Designing a minibinder against PrgE

How does a small helical protein grip a surface crowded with lysines and arginines? This site on PrgE, a type III secretion system protein from Vagococcus, mixes those flexible, positive side chains with nonpolar groups and exposed backbone. A binder has to replace the water around them with something better.

All structures and binding outcomes here are computed predictions, and none is measured.

Target sequence: MQYTRPTGVRKSISKEFEVGNHQAMIKKVTRLPGDKKKKKDTFMIHLEGVHGESILSFLTFDTPFTNENLQYLLASIEDNGVAIPDMSFRYNRETYEFLYGKNVFINVAEGKYKGKKQNQVTGFITLKEYQQENF

Starting binder, 91 residues long and the first running best: SMLKKVAKELNELFDELDEANVKFRNKLEKIEDKVAEILKKHGVPEELSDKIEKRVRNMKRAGLTAFSDFMQEFENVISMVEEEIEKEEKQ

Predicted structure:
């Protein structure tokens, strides 16, 4: 073996979220710009669970569901004790800077990615929804 | 002020990088699709195809994340200039 100095900080293998409702934190927001055609502007939201679980959630802009999905995301943040500022929430710097580090409630369900079983975030949920065990 | 012109030009460079980011996203997604087509074309067994496609998806996501991280640091640079502008306006 030739020596190569390790780079970065060692990371353990991330745990997976189980199916059900969870507390989580928005650890990072990756901006995926659209192409003004078929690809839409998207936030790829990195979520961390209380036991170090990791999962991605996608918030896509300019769709029929964007406003509702965003309202539930903001309601989840508000239910974690954060006042929601009077600002325009859209695909911009101010929105992702607000989202960074916020605590949320999420639902995780079994789904599929290209035919493979994979647990997926179905949505951000309110405290009332979080307190209701679903599945 | 001179710093306001600097901020304007830095924002123009940011816009140029954002355009490049869109092209990069499109290219990576196209490559991911082509890998899936190649695996299907040559009859690669499903178990191996699944592993390869998962790795390619992860590689795509890592590349997109790295580009976004660079863009976020560029915004931090712009913010440094904006803070200096605010200091000058308060004097």
């Amino acid at each position: 073996m030739q020596y190569t100095r390790p780079t970065g900080v060692r990371k353990s293998i991330s745990k997976e979220f189980e199916v059900g409702n969870h507390q989580a934190m928005i650890k990072k927001v990756t901006r995926l710009p659209g192409d003004k055609k078929k690809k839409k502007d998207t936030f790829m939201i990195h979520l961390e669970g209380v036991h170090g679980e990791s999962i991605l959630s996608f918030l896509t802009f300019d769709t029929p569901f964007t406003n509702e999905n965003l309202q539930y995301l903001l309601a989840s943040i508000e239910d974690n004790g954060v006042a929601i500022p009077d600002m325009s929430f859209r695909y911009n710097r101010e929105t992702y800077e607000f989202l960074y580090g916020k605590n949320v409630f999420i639902n995780v369900a079994e789904g599929k990615y290209k035919g493979k079983k994979q647990n997926q975030v179905t949505g951000f949920i309110t405290l009332k929804e979080y307190q209701q065990e679903n599945f | 002020s001179m710093l306001k012109k600097v901020a304007k030009e830095l924002n123009e460079l940011f816009d140029e990088l954002d355009e490049a980011n869109v092209k990069f996203r499109n290219k990576l997604e196209k490559i991911e699709d082509k890998v899936a087509e190649i695996l299907k074309k040559h009859g690669v067994p499903e178990e191996l195809s699944d592993k390869i496609e998962k790795r390619v998806r992860n590689m795509k996501r890592a590349g997109l994340t790295a580009f976004s991280d660079f863009m976020q640091e560029f915004e931090n640079v712009i913010s440094m200039v904006e803070e200096e502008i605010e200091k000058e306006e308060k004097q």

1. Q72K puts lysine on the binder's second helix, where Gln72 hydrogen-bonds to the backbone of target Val29 and rests against Tyr96. The design is predicted to fall far below the running best. No reliable pose emerges; added positive charge may be unwelcome near target Lys28 and Arg31.

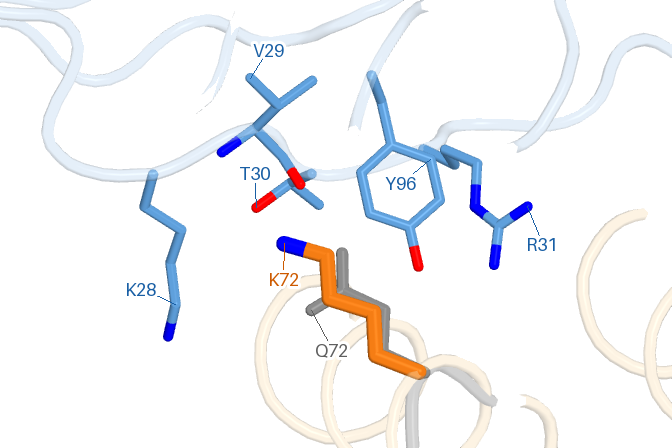
Q72K overlaid on the earlier pose, with the old side chain gray, the new one orange, and target residues including Val29 and Tyr96 blue. In every panel, a dashed line is a polar contact in that particular model; a bond that most other predictions lack is treated as absent in the text.

2. R61K replaces a second-helix arginine that leans on target Leu56. Swap in lysine and predicted binding stays about the same. Lys61 keeps that contact, suggesting that arginine's particular head group adds little.

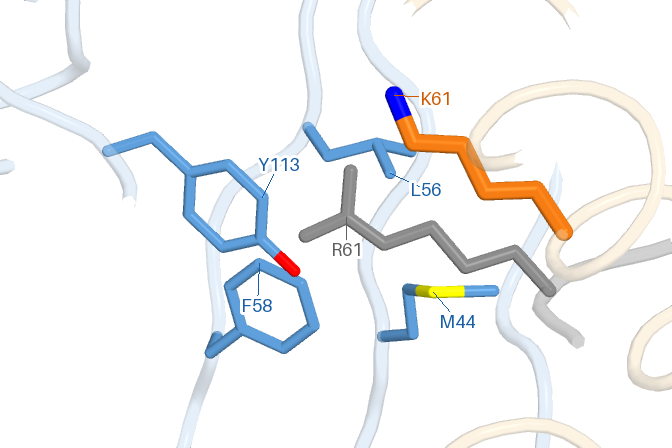
R61K beside target Met44, Leu56 and Phe58.

3. E75V changes a second-helix glutamate that forms a salt bridge with target Arg31, touches Arg93 and hydrogen-bonds to Tyr96. The variant shows a large loss in predicted affinity. Its placement is uncertain, but short, nonpolar valine probably cannot replace those interactions.

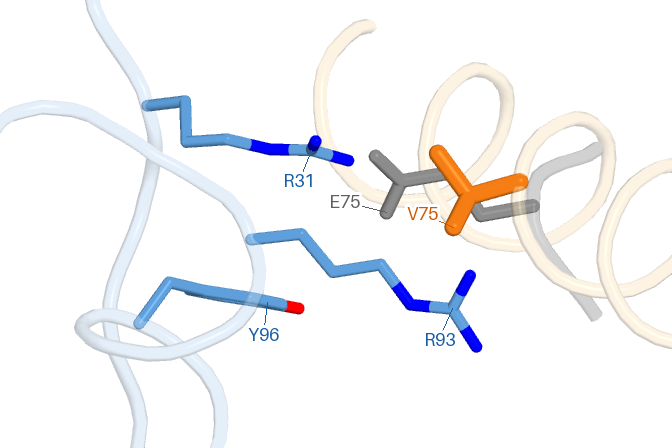
E75V with target Arg31, Arg93 and Tyr96.

4. E75A puts alanine at the same spot, facing target Arg31, Arg93 and Tyr96. It is predicted to underperform the running best. Again there is no dependable pose, which suggests that the trouble goes beyond valine's branched shape to the loss of glutamate's contacts.

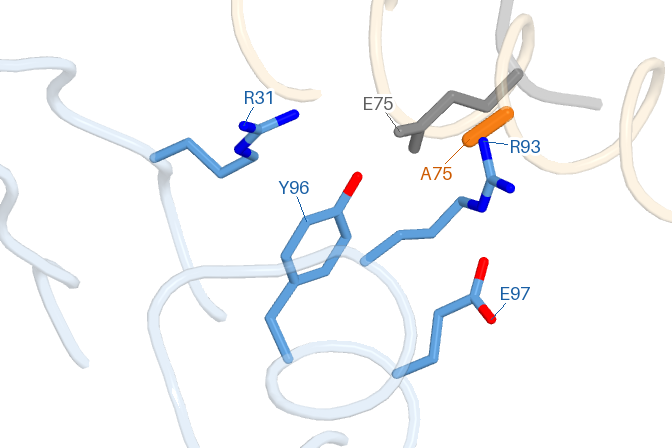
E75A near target Arg31, Arg93, Tyr96 and Glu97.

5. N26A alters the first helix, where Asn26 touches and hydrogen-bonds to target Lys39. With alanine, the design is expected to bind much like the running best. Ala26 makes no consistent target contact, so that hydrogen bond appears dispensable.

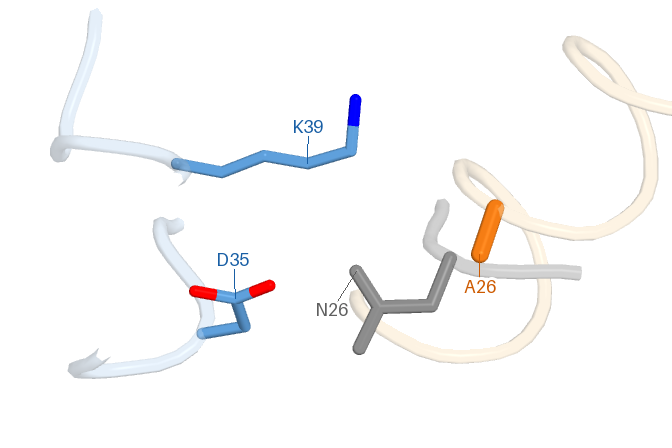
N26A beside target Asp35 and Lys39.

6. R61Y exchanges the arginine lying against target Leu56 for tyrosine. The computed result is a large gain in affinity, and this becomes the running best. Tyr61 contacts target Met44, Leu56 and Phe58, and its ring probably covers this nonpolar strand surface better than a flexible, charged chain does.

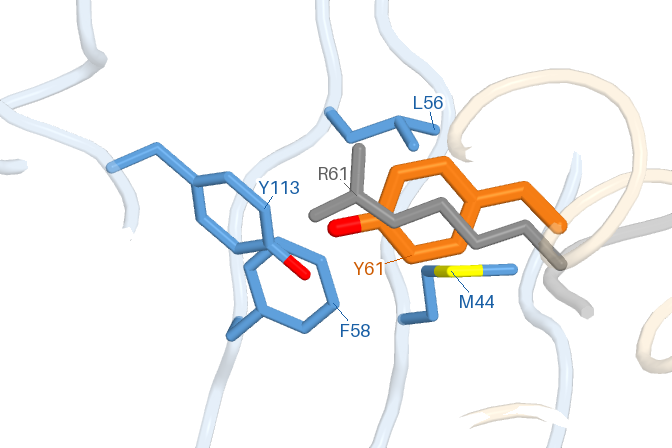
R61Y with target Met44, Leu56 and Phe58.

7. R25Q replaces a first-helix arginine that hydrogen-bonds to the backbone of target Leu32 and Pro33 and lies against Leu32 and Lys39. The design outperforms the running best in the prediction and is carried forward. Gln25 retains the packing and the Pro33 bond, likely while easing repulsion from Lys39.

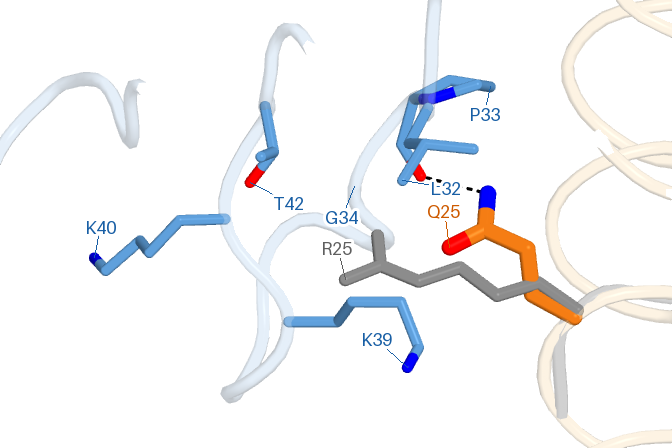
R25Q among target Leu32, Pro33 and Lys39.

8. Y61R restores arginine where tyrosine covers target Met44, Leu56 and Phe58. The swap gives a weaker predicted binder, so tyrosine stays. Arg61 reaches Met44 and Leu56 but misses Phe58, supporting the idea that the ring suits the whole patch.

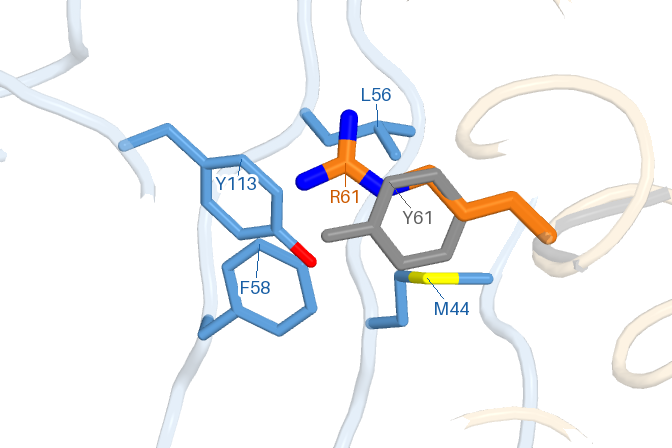
Y61R facing target Met44, Leu56 and Phe58.

9. Q25K replaces the glutamine that touches target Leu32 and Lys39 and bonds to the Pro33 backbone. Modelled affinity drops sharply. Lys25 keeps the backbone bond but brings positive charge close to Lys39, making repulsion the likely cause.

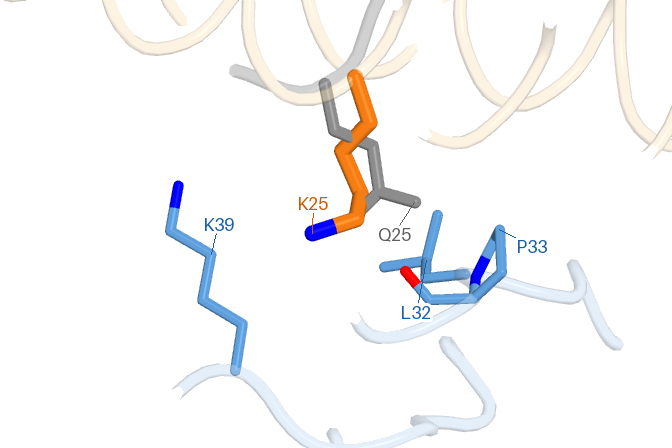
Q25K with target Leu32, Pro33 and Lys39.

10. Q25N shortens that same glutamine, beside target Leu32, Pro33 and Lys39, by one carbon. The design is predicted to trail the running best. Asn25 only grazes Leu32 and Lys39, so a neutral side chain apparently needs sufficient reach too.

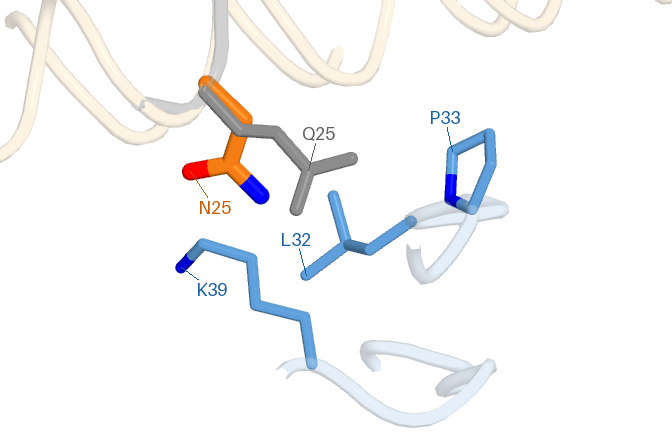
Q25N with target Leu32, Pro33 and Lys39.

11. E75W puts tryptophan where glutamate engages target Arg31, Arg93 and Tyr96. Expected binding ends up about level with the running best, and Glu75 stays. Trp75 lies against all three, while binder Asp18 gains a salt bridge to Arg31. Broad packing may offset the lost polar contacts in a way that valine and alanine cannot.

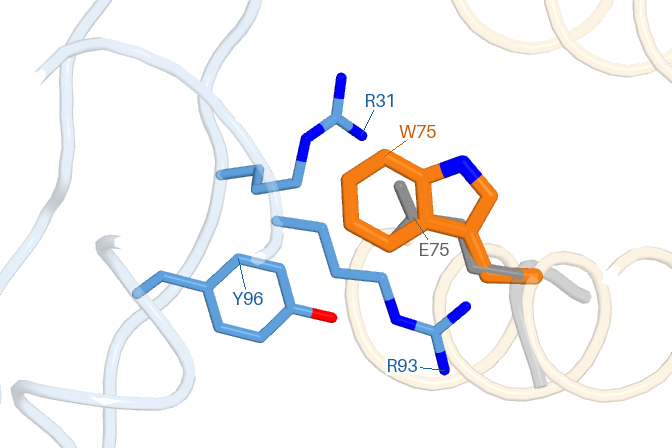
E75W among target Arg31, Arg93 and Tyr96.

12. E32K reverses the charge of a first-helix glutamate that touches and hydrogen-bonds to target Tyr113 and pairs with Lys114. The variant suffers a large loss in computed affinity. No trustworthy pose is available, but turning attraction to Lys114 into repulsion is a plausible cause.

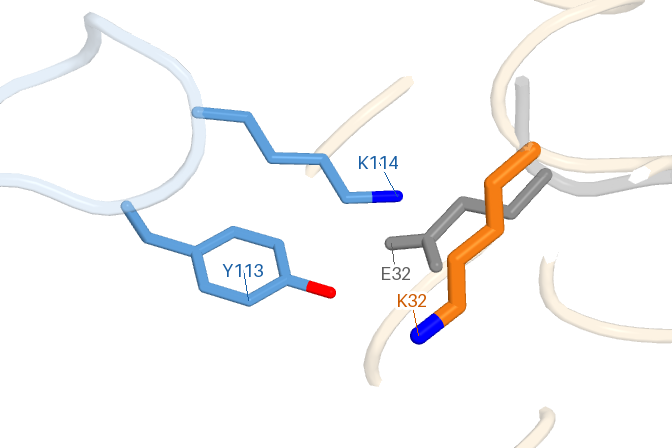
E32K overlaid on the earlier pose, beside target Tyr113 and Lys114.

13. S68D changes a second-helix serine that sits against target Thr30 and hydrogen-bonds to the Arg31 backbone. It is predicted to beat the running best and takes its place. Asp68 preserves both contacts and adds packing and a salt bridge with Arg31, the likely source of the gain.

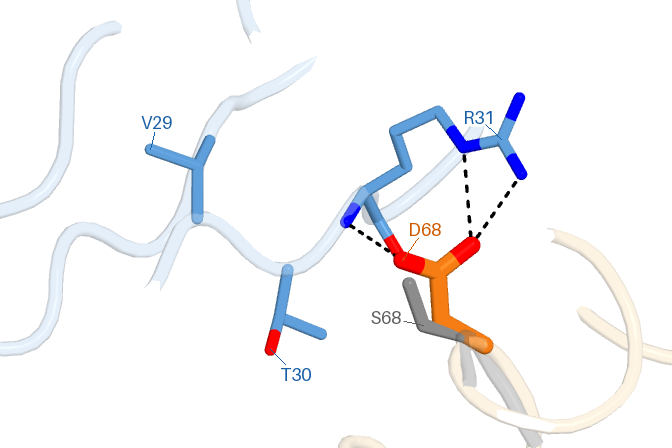
S68D alongside target Val29, Thr30 and Arg31.

14. L64I moves the branch point of a second-helix side chain touching target Leu32. With isoleucine, predicted binding is far weaker. Ile64 still meets Leu32, so that contact alone does not explain the drop. The interface may shift: binder Gln25 loses its bond to target Pro33, binder Glu29 switches from target Lys39 to Lys114, and binder Lys60 comes close to that same positive residue.

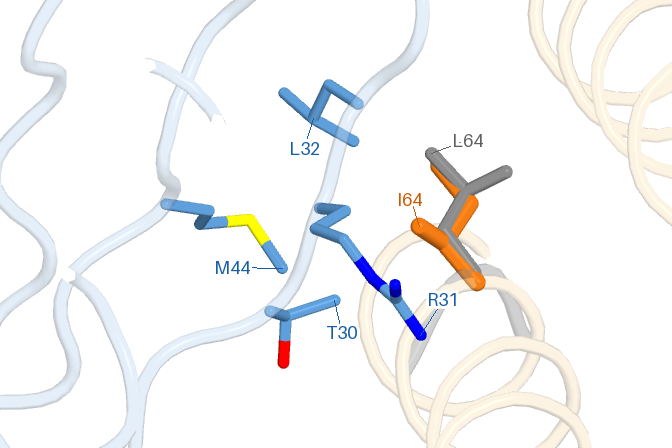
L64I near target Thr30, Leu32 and Met44.

15. Q25W introduces a large ring where glutamine meets target Leu32, Lys39 and the Pro33 backbone. Computed affinity is essentially unchanged, and Gln25 stays. Trp25 lacks the hydrogen bond but contacts all three residues, perhaps compensating with its broad, uncharged surface.

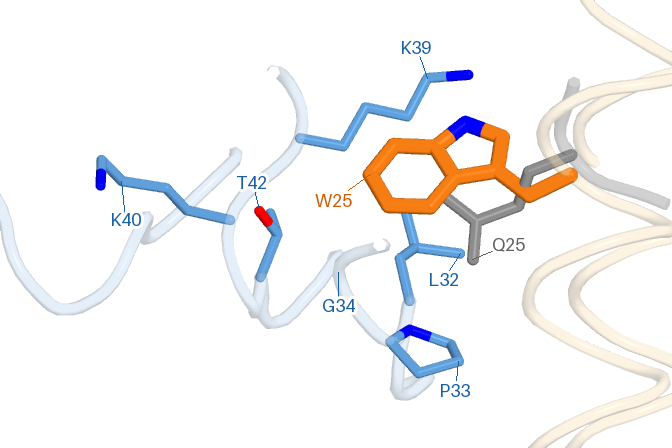
Q25W among target Leu32, Pro33, Gly34 and Lys39.

16. Q72T replaces the glutamine contacting target Tyr96 and the Val29 backbone. In the prediction it roughly matches the running best and is not kept. Thr72 hydrogen-bonds to target Arg31 instead, suggesting that another neutral, polar residue can serve here.

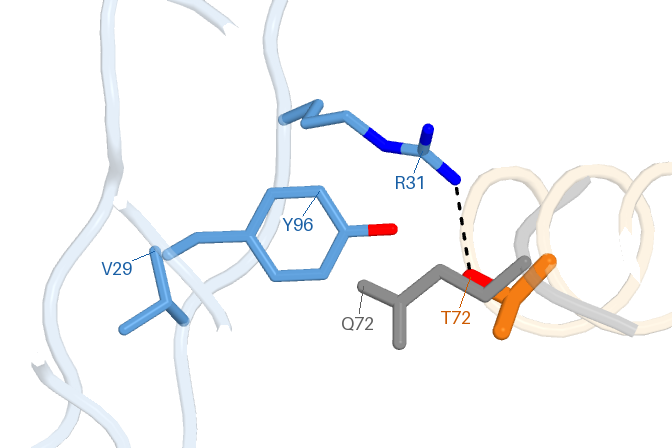
Q72T with target Val29, Arg31 and Tyr96.

17. S79D places an acid where a second-helix serine hydrogen-bonds to target Arg93. Swap it in and modelled binding is about the same, so serine remains. Asp79 forms a salt bridge with Arg93, possibly worth no more than the hydrogen bond once the cost of shedding water is paid.

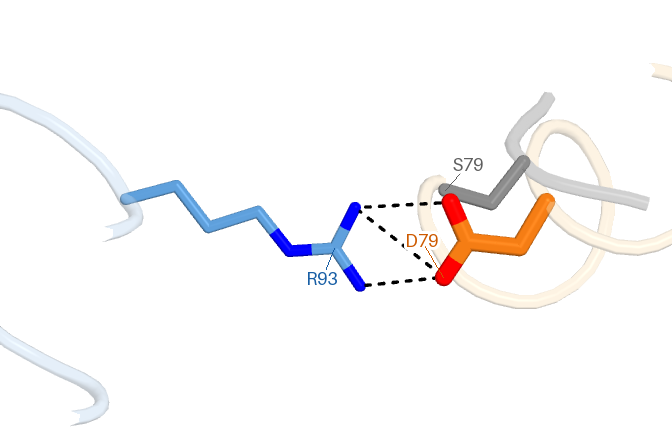
S79D beside target Arg93.

18. D68N neutralizes the aspartate that touches target Thr30 and holds Arg31 by both backbone and side chain. The variant loses predicted affinity. Asn68 keeps the packing and backbone bond but lacks the salt bridge, pointing to charge as aspartate's advantage.

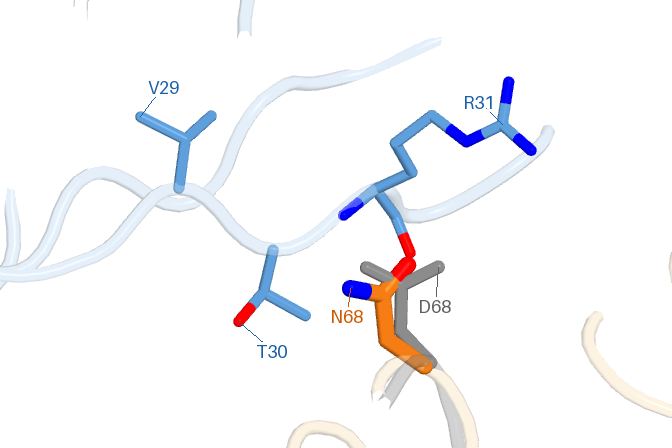
D68N alongside target Val29, Thr30 and Arg31.

The best design overall carries R25Q+R61Y+S68D. It is predicted to bind far better than the start, with a confidently modelled interface.

Final sequence: SMLKKVAKELNELFDELDEANVKFQNKLEKIEDKVAEILKKHGVPEELSDKIEKRVRNMKYAGLTAFDDFMQEFENVISMVEEEIEKEEKQ

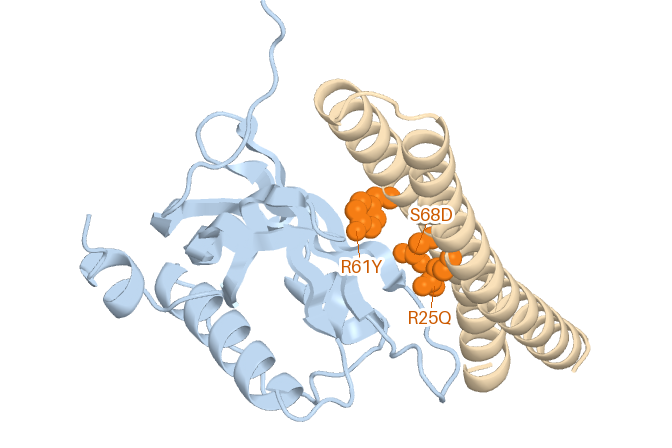
The final complex, with the target pale blue, the binder pale orange and the R25Q+R61Y+S68D side chains as orange spheres.

What does PrgE want from a binder? The predictions favor tyrosine at binder position 61, covering target Met44, Leu56 and Phe58, and aspartate at 68, paired with target Arg31. At binder position 25 they favor an uncharged residue long enough to reach target Leu32 and Pro33, such as glutamine or tryptophan. They also favor keeping binder Glu32 opposite target Lys114, and binder Leu64 against target Leu32. Binder position 75 accepts glutamate or a broad tryptophan ring, and 72 accepts glutamine or threonine, while 26 and 79 tolerate the single replacement tried at each.

On the binder, the predictions argue against lysine at 25, 32 or 72, short side chains at 25 or 75, and isoleucine at 64. They favor meeting this positive surface with well-placed acids, while giving its nonpolar patch a ring to lie against.